Designing a minibinder against N-acetylserotonin O-methyltransferase-like protein

A phenylalanine on one of the target's strands marks this site, lying between a patch of aliphatic side chains and a glutamate. The target is N-acetylserotonin O-methyltransferase-like protein isoform X2 from Apocrita, possibly a single domain of it.

Target sequence: MLESTVQVLASGRTILASGSPRRQDIMRHLRINAEVVPSLYDEKLDRSKYKGHGEYVQDIAKYKVHEVYERLKGDLVPPSLIIGGDTMVTMGDVIYGKPRSEVEAFQMLSSLANKQHIVYTGVCLKTPKSELQFYEAAKVKFGDISEKQIREYIKTGIKQEATVFRV

Starting binder, 80 residues: MKEEFDAHIRMEDNGIIVLEAKMDSSFDEDDEDYFFEKMKELAKKFNIDIKLILLFFLIRYLIRKLFKDEFEEDFFEIFE

The two are predicted to dock like this:
């Protein structure tokens, strides 16, 4: 990455409005020393008012960023940049949330096995003067995975290292 | 070496910029000087902090690269 780009991205007080390890990894790839301030936004946004998943998830990211900005804008050194995101796993109109139990995790992985799904990532970038929001849609295919493989993945822990699902 | 920008930038009623990008992945790592100059042009054209335009393209690139290369990472961490 060009040094002038790195210097621009590293300037000022930057906040990551997310505790997500994946989003922290993105900050590290960009050489941004972001201060992690998880958002307290309660995700009560009406999905039916949105044309698509992308538009919905980018607004969730926006409200997460706005919540953090409102808390920090009065600081002695206020944020010069806040970065936030949100992610949805979908298959058609079905939206997959974080599984709340091993049973729900098994049901979700079983339904995604050997199927294509779309991961929507919403992003909001905010400075005191400007705001930019966008989304990215990634098509992901899970391979043919057995019940035994699914149960072993779940047994190693939802909070543990990633299980490999190859396309 | 040719670039194609298929990004659509629109202003919402409340001054929030929504960038709908269907940009061809023509970002070339070997042409970083050209990339930086184009980002300066876009920032000036839309009166946006160059940091935001740079992050828009770089974050999209990293997201696509992560999902294109492998889905080997913590699947459930996606929900965090």
């Amino acid at each position: 990455m060009l040094e002038s780009t790195v210097q621009v991205l590293a300037s000022g007080r930057t906040i990551l409005a997310s505790g997500s390890p994946r989003r922290q990894d993105i900050m590290r790839h960009l050489r941004i020393n972001a201060e992690v301030v998880p958002s307290l936004y309660d995700e009560k946004l009406d999905r039916s008012k949105y044309k698509g998943h992308g538009e919905y998830v980018q607004d969730i990211a926006k409200y997460k960023v706005h919540e953090v900005y409102e808390r920090l804008k009065g600081d002695l050194v206020p944020p010069s940049l806040i970065i936030g995101g949100d992610t949805m796993v979908t298959m058609g109109d079905v939206i997959y949330g974080k599984p709340r139990s091993e049973v729900e995790a098994f049901q979700m992985l079983s339904s995604l096995a050997n199927k294509q799904h779309i991961v929507y990532t919403g992003v909001c970038l905010k400075t005191p003067k400007s705001e930019l929001q966008f989304y990215e849609a990634a098509k992901v295919k899970f391979g043919d995975i057995s019940e035994k493989q699914i149960r072993e993945y779940i047994k190693t822990g939802i909070k543990q290292e990633a299980t490999v699902f190859r396309v | 070496m040719k670039e194609e920008f298929d990004a659509h930038i629109r202003m919402e009623d409340n001054g929030i910029i929504v960038l709908e990008a269907k940009m061809d992945s023509s970002f070339d790592e070997d042409d970083e000087d050209y990339f930086f100059e184009k980002m300066k042009e876009l920032a000036k054209k839309f009166n946006i902090d160059i940091k935001l335009i740079l992050l828009f393209f770089l974050i999209r690139y990293l997201i696509r690269k992560l999902f294109k290369d492998e889905f080997e990472e913590d699947f459930f961490e996606i929900f965090e």

The binder lays its long second helix across the site, while its first helix and second strand add contacts alongside. All structures and effects on binding here are computed predictions, not laboratory measurements. Each mutant is made from, and compared with, the parent, meaning the best design up to that point. Changes are always in the binder.

Changing methionine 23 to isoleucine reads as a non-event for predicted binding. Neither side chain, on the second strand, keeps a steady contact with the target. Binder Ile16 and Ile17 lose their contacts with target Glu131 at no evident cost, and the parent stays.

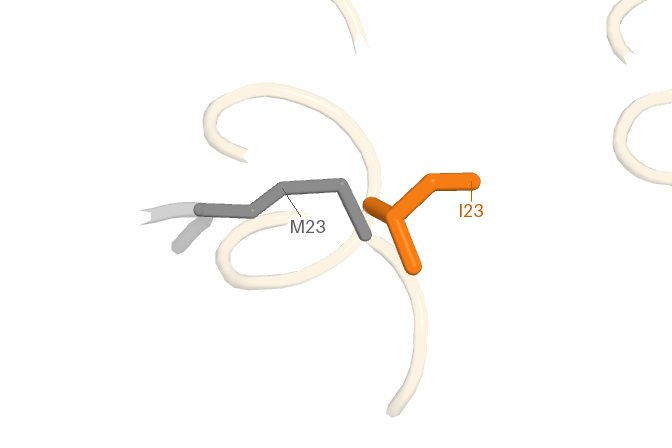
Methionine 23 to isoleucine, with the old binder laid onto the new pose, the old side chain gray and the new orange; target residues, otherwise blue, are too distant to draw. The close-ups each come from a single predicted structure, whose polar contacts are dashed; the description keeps to bonds found in a majority of the models.

The mutant with phenylalanine 36 to lysine, lysine 51 to histidine and isoleucine 63 to asparagine is predicted to perform far worse than the parent. In the parent, Phe36 covers target Leu2, Ser4, Thr5 and Val8, Lys51 hydrogen-bonds to target Ser11, and Ile63 rests against target Thr121 and Glu136. The mutant cannot be placed reliably. Making two hydrophobic contact residues polar is a plausible cause, but no single change can be blamed.

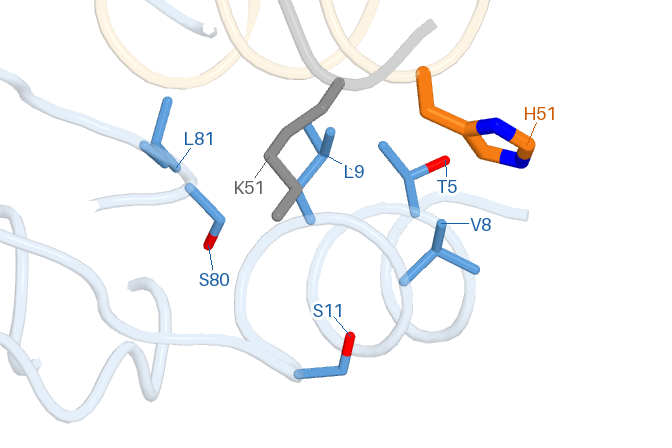
Lysine 51 to histidine, near target Val8, Ser11 and Leu81.

Once phenylalanine 56 goes to methionine and isoleucine 63 to serine, the modelled interaction is undermined. Both sit on the long helix. Met56 still meets target Leu132 and Phe134, whereas Ser63 gives up target Thr121 and Glu136 and makes a backbone hydrogen bond to target Arg22. Binder Phe36 also loses much of its hold. Thinner hydrophobic packing probably explains the loss.

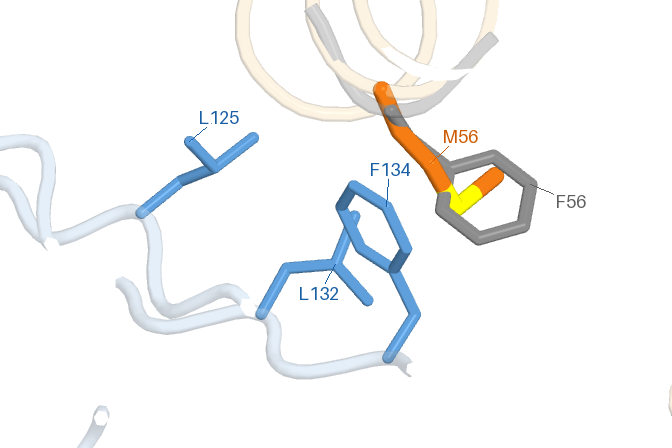
Phenylalanine 56 to methionine, with target Leu125, Leu132 and Phe134.

Changing phenylalanine 79 to methionine and glutamate 80 to tyrosine is expected to leave affinity about intact. Phe79 had nestled among target Val89, Met108 and the loop from Tyr96 to Pro99, and the Glu80 backbone had bonded to target Arg23. The pose shifts and neither new residue finds a steady partner. The binder's tip therefore seems to matter less than its contacts suggest. The parent stays.

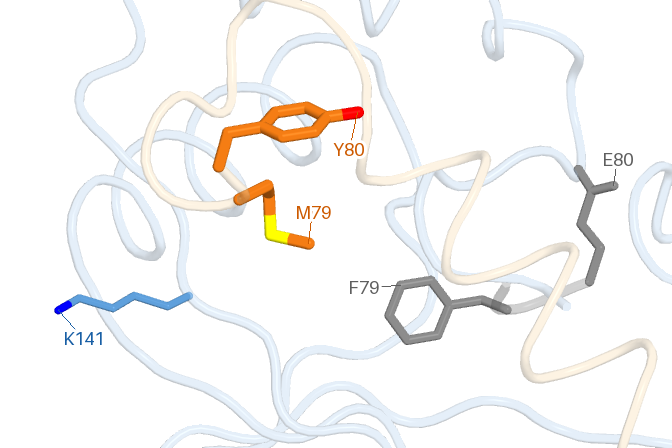
Phenylalanine 79 to methionine and glutamate 80 to tyrosine, near target Lys141, with the old binder laid onto the new pose.

Arginine 60 to phenylalanine comes out as a loss for predicted binding. From the long helix, Arg60 lies against target Phe134 and forms a salt bridge with target Glu136. With phenylalanine there, the binder's placement becomes uncertain. A rigid aromatic ring may fit this spot poorly, though there are no dependable new contacts to confirm it.

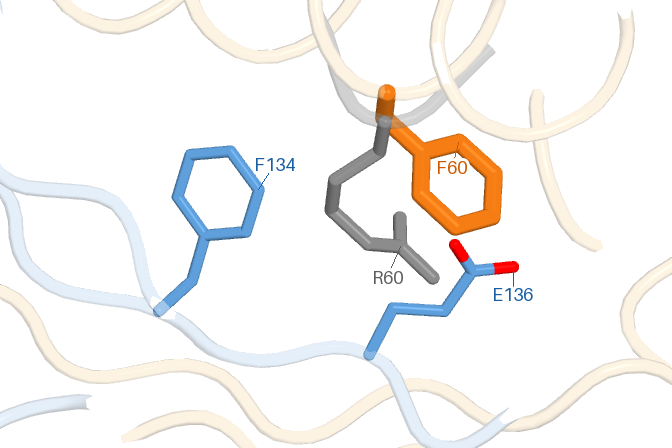
Arginine 60 to phenylalanine, beside target Phe134 and Glu136.

Against the target, the leucine 52 to tyrosine mutant is computed to perform far worse than the parent. Leu52, early in the long helix, fits among target Leu125, Thr127, Ser130 and Leu132. The mutant yields no trustworthy arrangement of the complex. The likely reason is that this recess cannot take a longer ring with a polar tip.

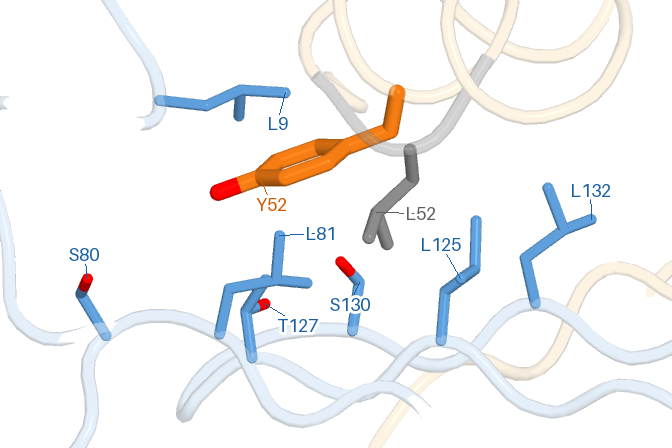
Leucine 52 to tyrosine, among target Leu125, Thr127, Ser130 and Leu132.

With isoleucine 17 to tyrosine, glutamate 73 to methionine and aspartate 74 to phenylalanine, the modelled interaction is roughly preserved. Tyr17 keeps the backbone bond to target Glu131 but leaves target Leu132, and Met73 forfeits a salt bridge with target Arg22. Phe74 reaches target Leu109, Leu112, His117 and Phe142, whereas the aspartate hardly met the target. Gains and losses may cancel, and the changes are not kept.

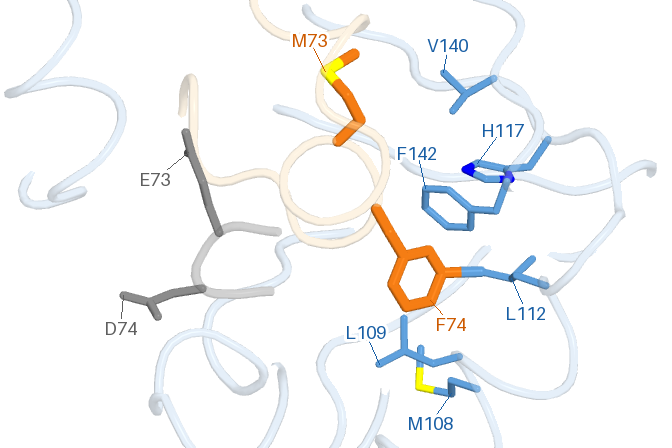
Aspartate 74 to phenylalanine and glutamate 73 to methionine, near target Leu109, Leu112, His117 and Phe142, with the old binder laid onto the new pose.

Changing glutamate 32 to phenylalanine, arginine 64 to histidine and phenylalanine 76 to tyrosine is expected to lower affinity. On the first helix, Phe32 still touches target Leu2 but loses the hydrogen bond to its backbone. His64 gives up the salt bridge to target Glu136. The pose shifts, and Tyr76 moves from the patch around target Pro99 and Tyr153 to a hydrogen bond with target His117. That new bond apparently does not make up for what is lost.

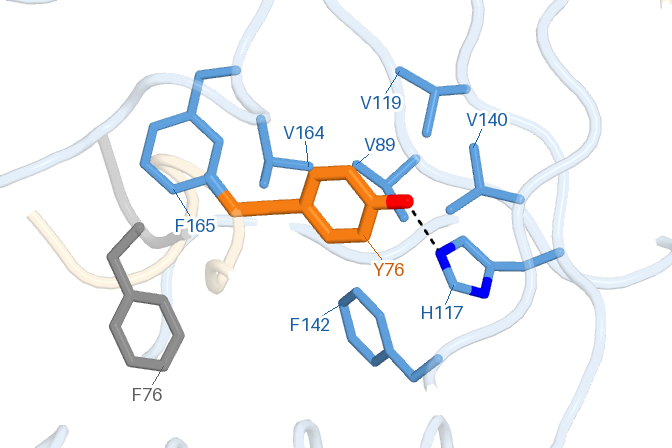
Phenylalanine 76 to tyrosine, with target Val89, His117, Val119 and Phe142.

Taken together, isoleucine 48 to methionine, isoleucine 59 to leucine and phenylalanine 76 to tyrosine make little difference to predicted binding. Met48, in a loop, picks up target Leu132, and Leu59 trades target Val123 and Phe134 for target Leu30. Tyr76 now only grazes the area around target Ala105 and Tyr153, which suggests that close ring packing there is dispensable. The parent stays.

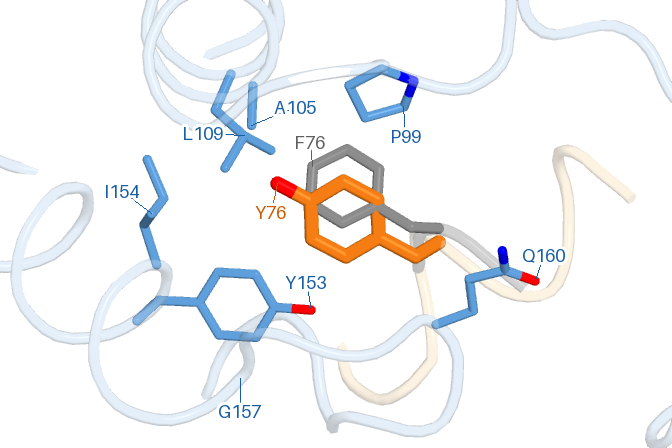
Phenylalanine 76 to tyrosine, with target Pro99, Ala105, Tyr153 and Ile154.

The mutant carrying leucine 19 to isoleucine, lysine 51 to glutamine and isoleucine 63 to valine is predicted to fare far worse than the parent. The original residues meet target Leu132, the area around target Val8 and Ser11, and target Thr121 and Glu136, respectively. No reliable complex emerges, so new contacts cannot explain the drop. Positions 51 and 63 also changed together in an earlier large loss, which casts suspicion on both without separating them.

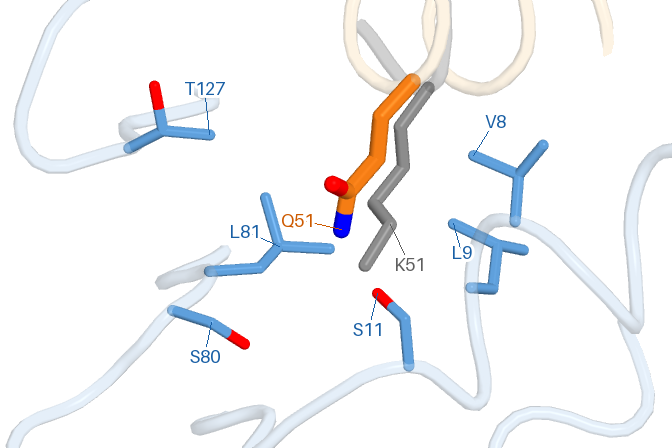
Lysine 51 to glutamine, near target Val8, Leu9, Ser11 and Leu81.

Once valine 18 goes to isoleucine, arginine 60 to leucine and phenylalanine 71 to tyrosine, the modelled interaction is strengthened, and this mutant becomes the parent. Tyr71 keeps the ring against target Val140 and Phe142 and adds a hydrogen bond to target His117, as its hydroxyl allows. Leu60 lies against target Phe134 and Glu136 without the old salt bridge, so the earlier trouble with phenylalanine there may reflect shape more than charge. Ile18 loses the valine's contact with target Gln133. The pose also shifts, bringing the binder's first residues against target Val140 to Phe142. No one change can take the credit.

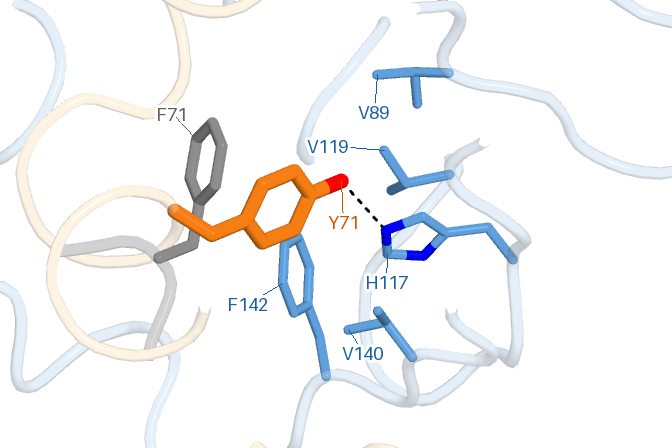
Phenylalanine 71 to tyrosine, near target His117, Val119, Val140 and Phe142, with the old binder laid onto the new pose.

Aspartate 49 to asparagine is expected to lower affinity for the target. This loop residue only brushes the target, at Ser130 before and Leu9 after, so its own contacts explain little. The pose shifts, with binder Leu19 gaining a backbone bond to target Glu131 while binder Met1 and Lys2 let go of target Val140 to Phe142.

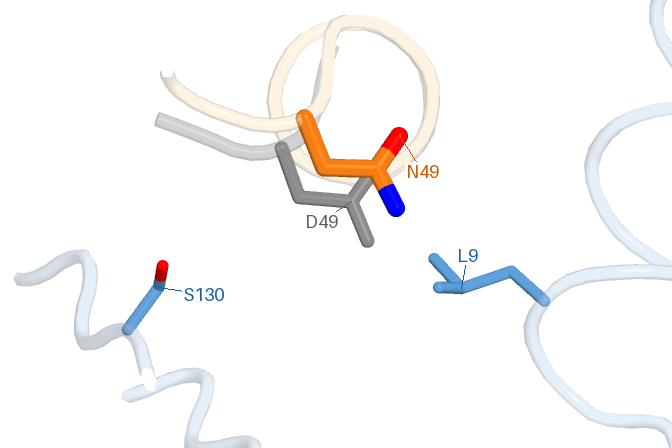
Aspartate 49 to asparagine, with target Leu9 and Ser130.

Leucine 66 to tyrosine reads as a gain for predicted binding and is carried forward. Midway along the long helix, the side chain moves from target His29 to target Arg22, and aromatic rings often lie favorably against arginine. Binder Glu70 loses its salt bridge to that arginine but also escapes the like charge of target Asp25, and binder Phe36 regains target Leu2. These indirect effects may contribute.

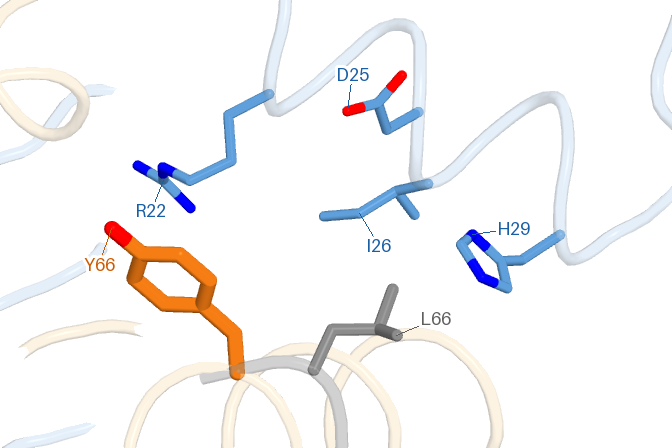
Leucine 66 to tyrosine, with target Arg22, Asp25, Ile26 and His29.

The mutant with arginine 10 to glutamate, asparagine 14 to lysine and phenylalanine 75 to leucine is computed to perform worse than the parent. On the first strand, Glu10 keeps hydrogen bonds to target Gln58 and Gln133 but loses the salt bridge to target Asp59. Loop position 14 has no steady contact either way. Leu75 holds target Leu109 and Tyr153 but no longer reaches target Met108, Leu112 or Phe142. The reversed charge, the underfilled pocket or both could be responsible.

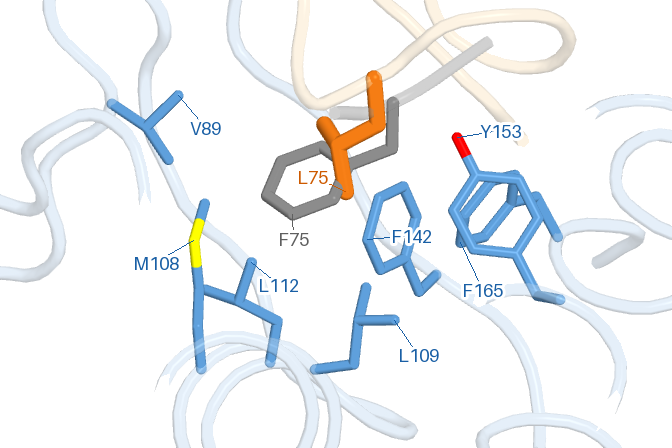
Phenylalanine 75 to leucine, among target Met108, Leu109, Leu112, Phe142 and Tyr153.

After changing methionine 1 to glycine, phenylalanine 5 to tyrosine and aspartate 6 to glutamate, the modelled interaction remains much as in the parent. Gly1 drops the contact with target Val140. On the first strand, Tyr5 still meets target Glu136 and Ala138, and Glu6 keeps the backbone pairing with target Ala137. Such pairing probably tolerates conservative changes. The parent stays.

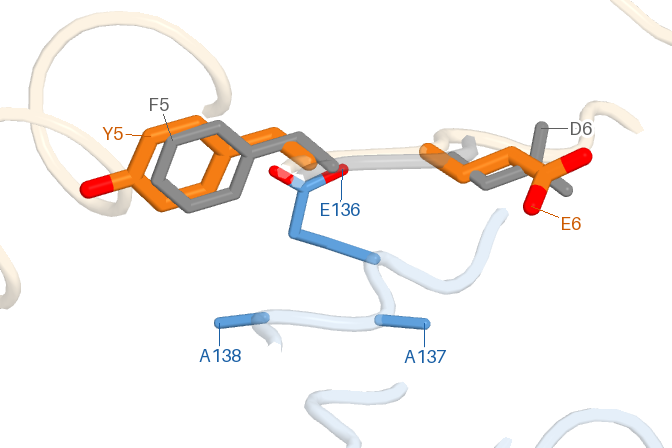
Phenylalanine 5 to tyrosine and aspartate 6 to glutamate, along target Glu136, Ala137 and Ala138.

Changing methionine 23 to isoleucine, serine 25 to glutamate and leucine 54 to glutamate is expected to raise affinity, and all three are kept. Positions 23 and 25 previously had no steady contact. In a shifted pose, Ile23 pairs its backbone with target Tyr135 and Ala137, and Glu25 lies against target Lys139. Glu54 keeps target Thr5 but leaves target Val8. The binder's second strand gains backbone pairing as its first residues lose theirs. Isoleucine favors strands, but that change was neutral alone in the starting design, so any benefit seems to depend on context.

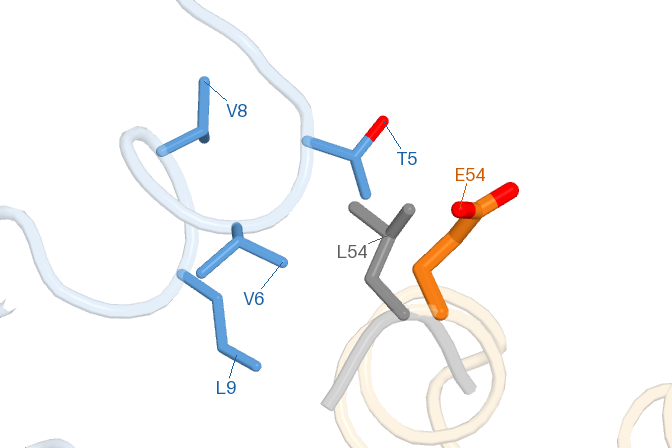
Leucine 54 to glutamate, with target Thr5, Val6, Val8 and Leu9.

Isoleucine 17 to proline with phenylalanine 76 to leucine amounts to a gain for predicted binding, giving a new parent. Position 17 only skims target Glu131 before and after. Leu76 gives up target Pro99, Ala105, Leu109 and Ile154, but stays against target Tyr153 and bonds to it through the backbone. Elsewhere, binder Glu20 gains a hydrogen bond to target Gln58, and binder Glu25 a salt bridge to target Lys139. The local contacts do not readily explain the gain, which may come from these distant adjustments.

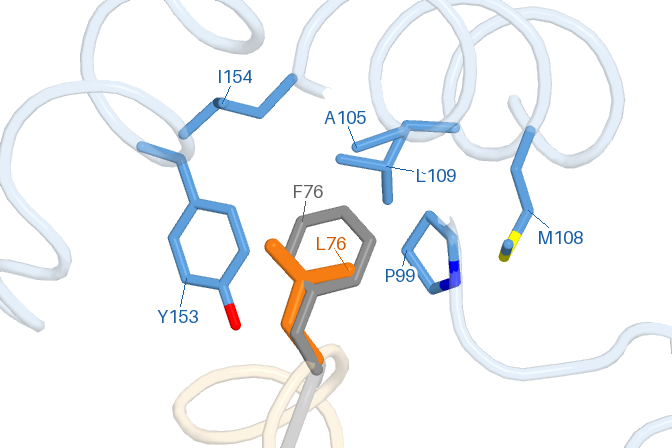
Phenylalanine 76 to leucine, with target Pro99, Ala105, Leu109 and Tyr153.

The mutant with glutamate 20 to histidine, isoleucine 53 to tryptophan and arginine 64 to tyrosine is predicted to perform far worse than the parent. His20 hydrogen-bonds to target Tyr135 in place of target Gln58, and Trp53, like the isoleucine, scarcely reaches target Leu132. Tyr64 loses the salt bridge to target Glu136 and finds no steady substitute. Binder Arg10 also parts from target Asp59. The lost charge pairs are a plausible cause.

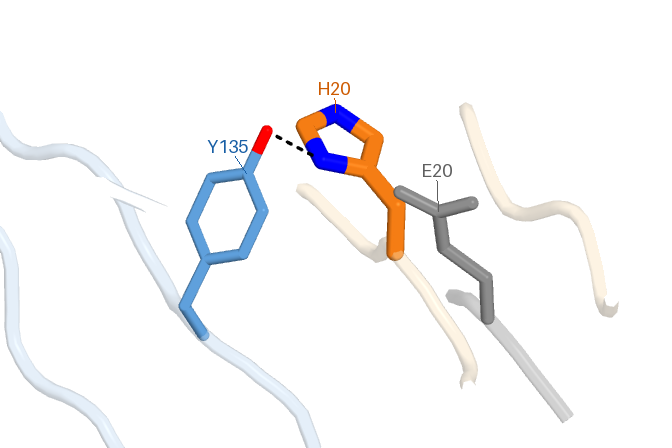
Glutamate 20 to histidine, beside target Tyr135, with the old binder laid onto the new pose.

The best design overall carries Pro17, Ile18, Ile23, Glu25, Glu54, Leu60, Tyr66, Tyr71 and Leu76, and is predicted to bind far better than the start.

Final binder: MKEEFDAHIRMEDNGIPILEAKIDESFDEDDEDYFFEKMKELAKKFNIDIKLIELFFLILYLIRKYFKDEYEEDFLEIFE

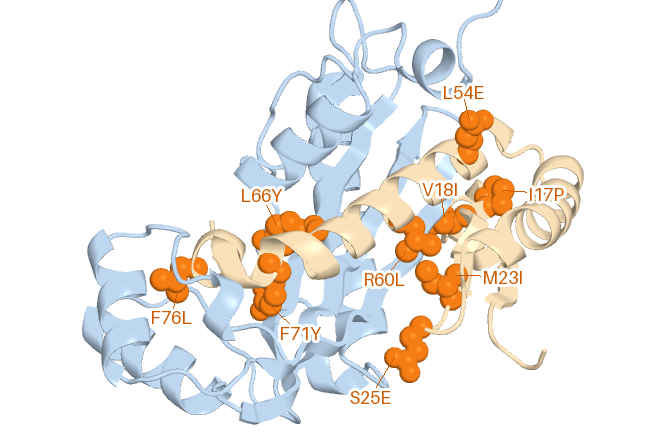
The whole final complex, with the target pale blue, the binder pale orange and the side chains that differ from the start as orange spheres.

The predictions favor a long helix with a closely fitted hydrophobic face. Binder Leu52, Leu55, Phe56, Ile59, Leu60 and Ile63 cover the surface around target Leu125, Leu132 and Phe134. Farther along, they favor tyrosine at binder position 66 against target Arg22, the only gain traced to a single change. Combined changes support a hydrogen-bonding ring at binder position 71 near target His117, and a large hydrophobe at 75 against target Met108, Leu112 and Phe142. Binder positions 76, 79 and 80 appear more forgiving.

Beside the helix, the predictions favor a strand whose backbone pairs with target Glu131 and Gln133, along with complementary charges: binder Arg10 to target Asp59, binder Glu12 to target Lys62, binder Glu25 to target Lys139 and binder Arg64 to target Glu136. They argue against tyrosine at binder position 52 and phenylalanine at 60. Binder Lys51, Ile63 and Arg64 are best left alone, since every mutant that alters one loses predicted binding, although none of them was changed by itself.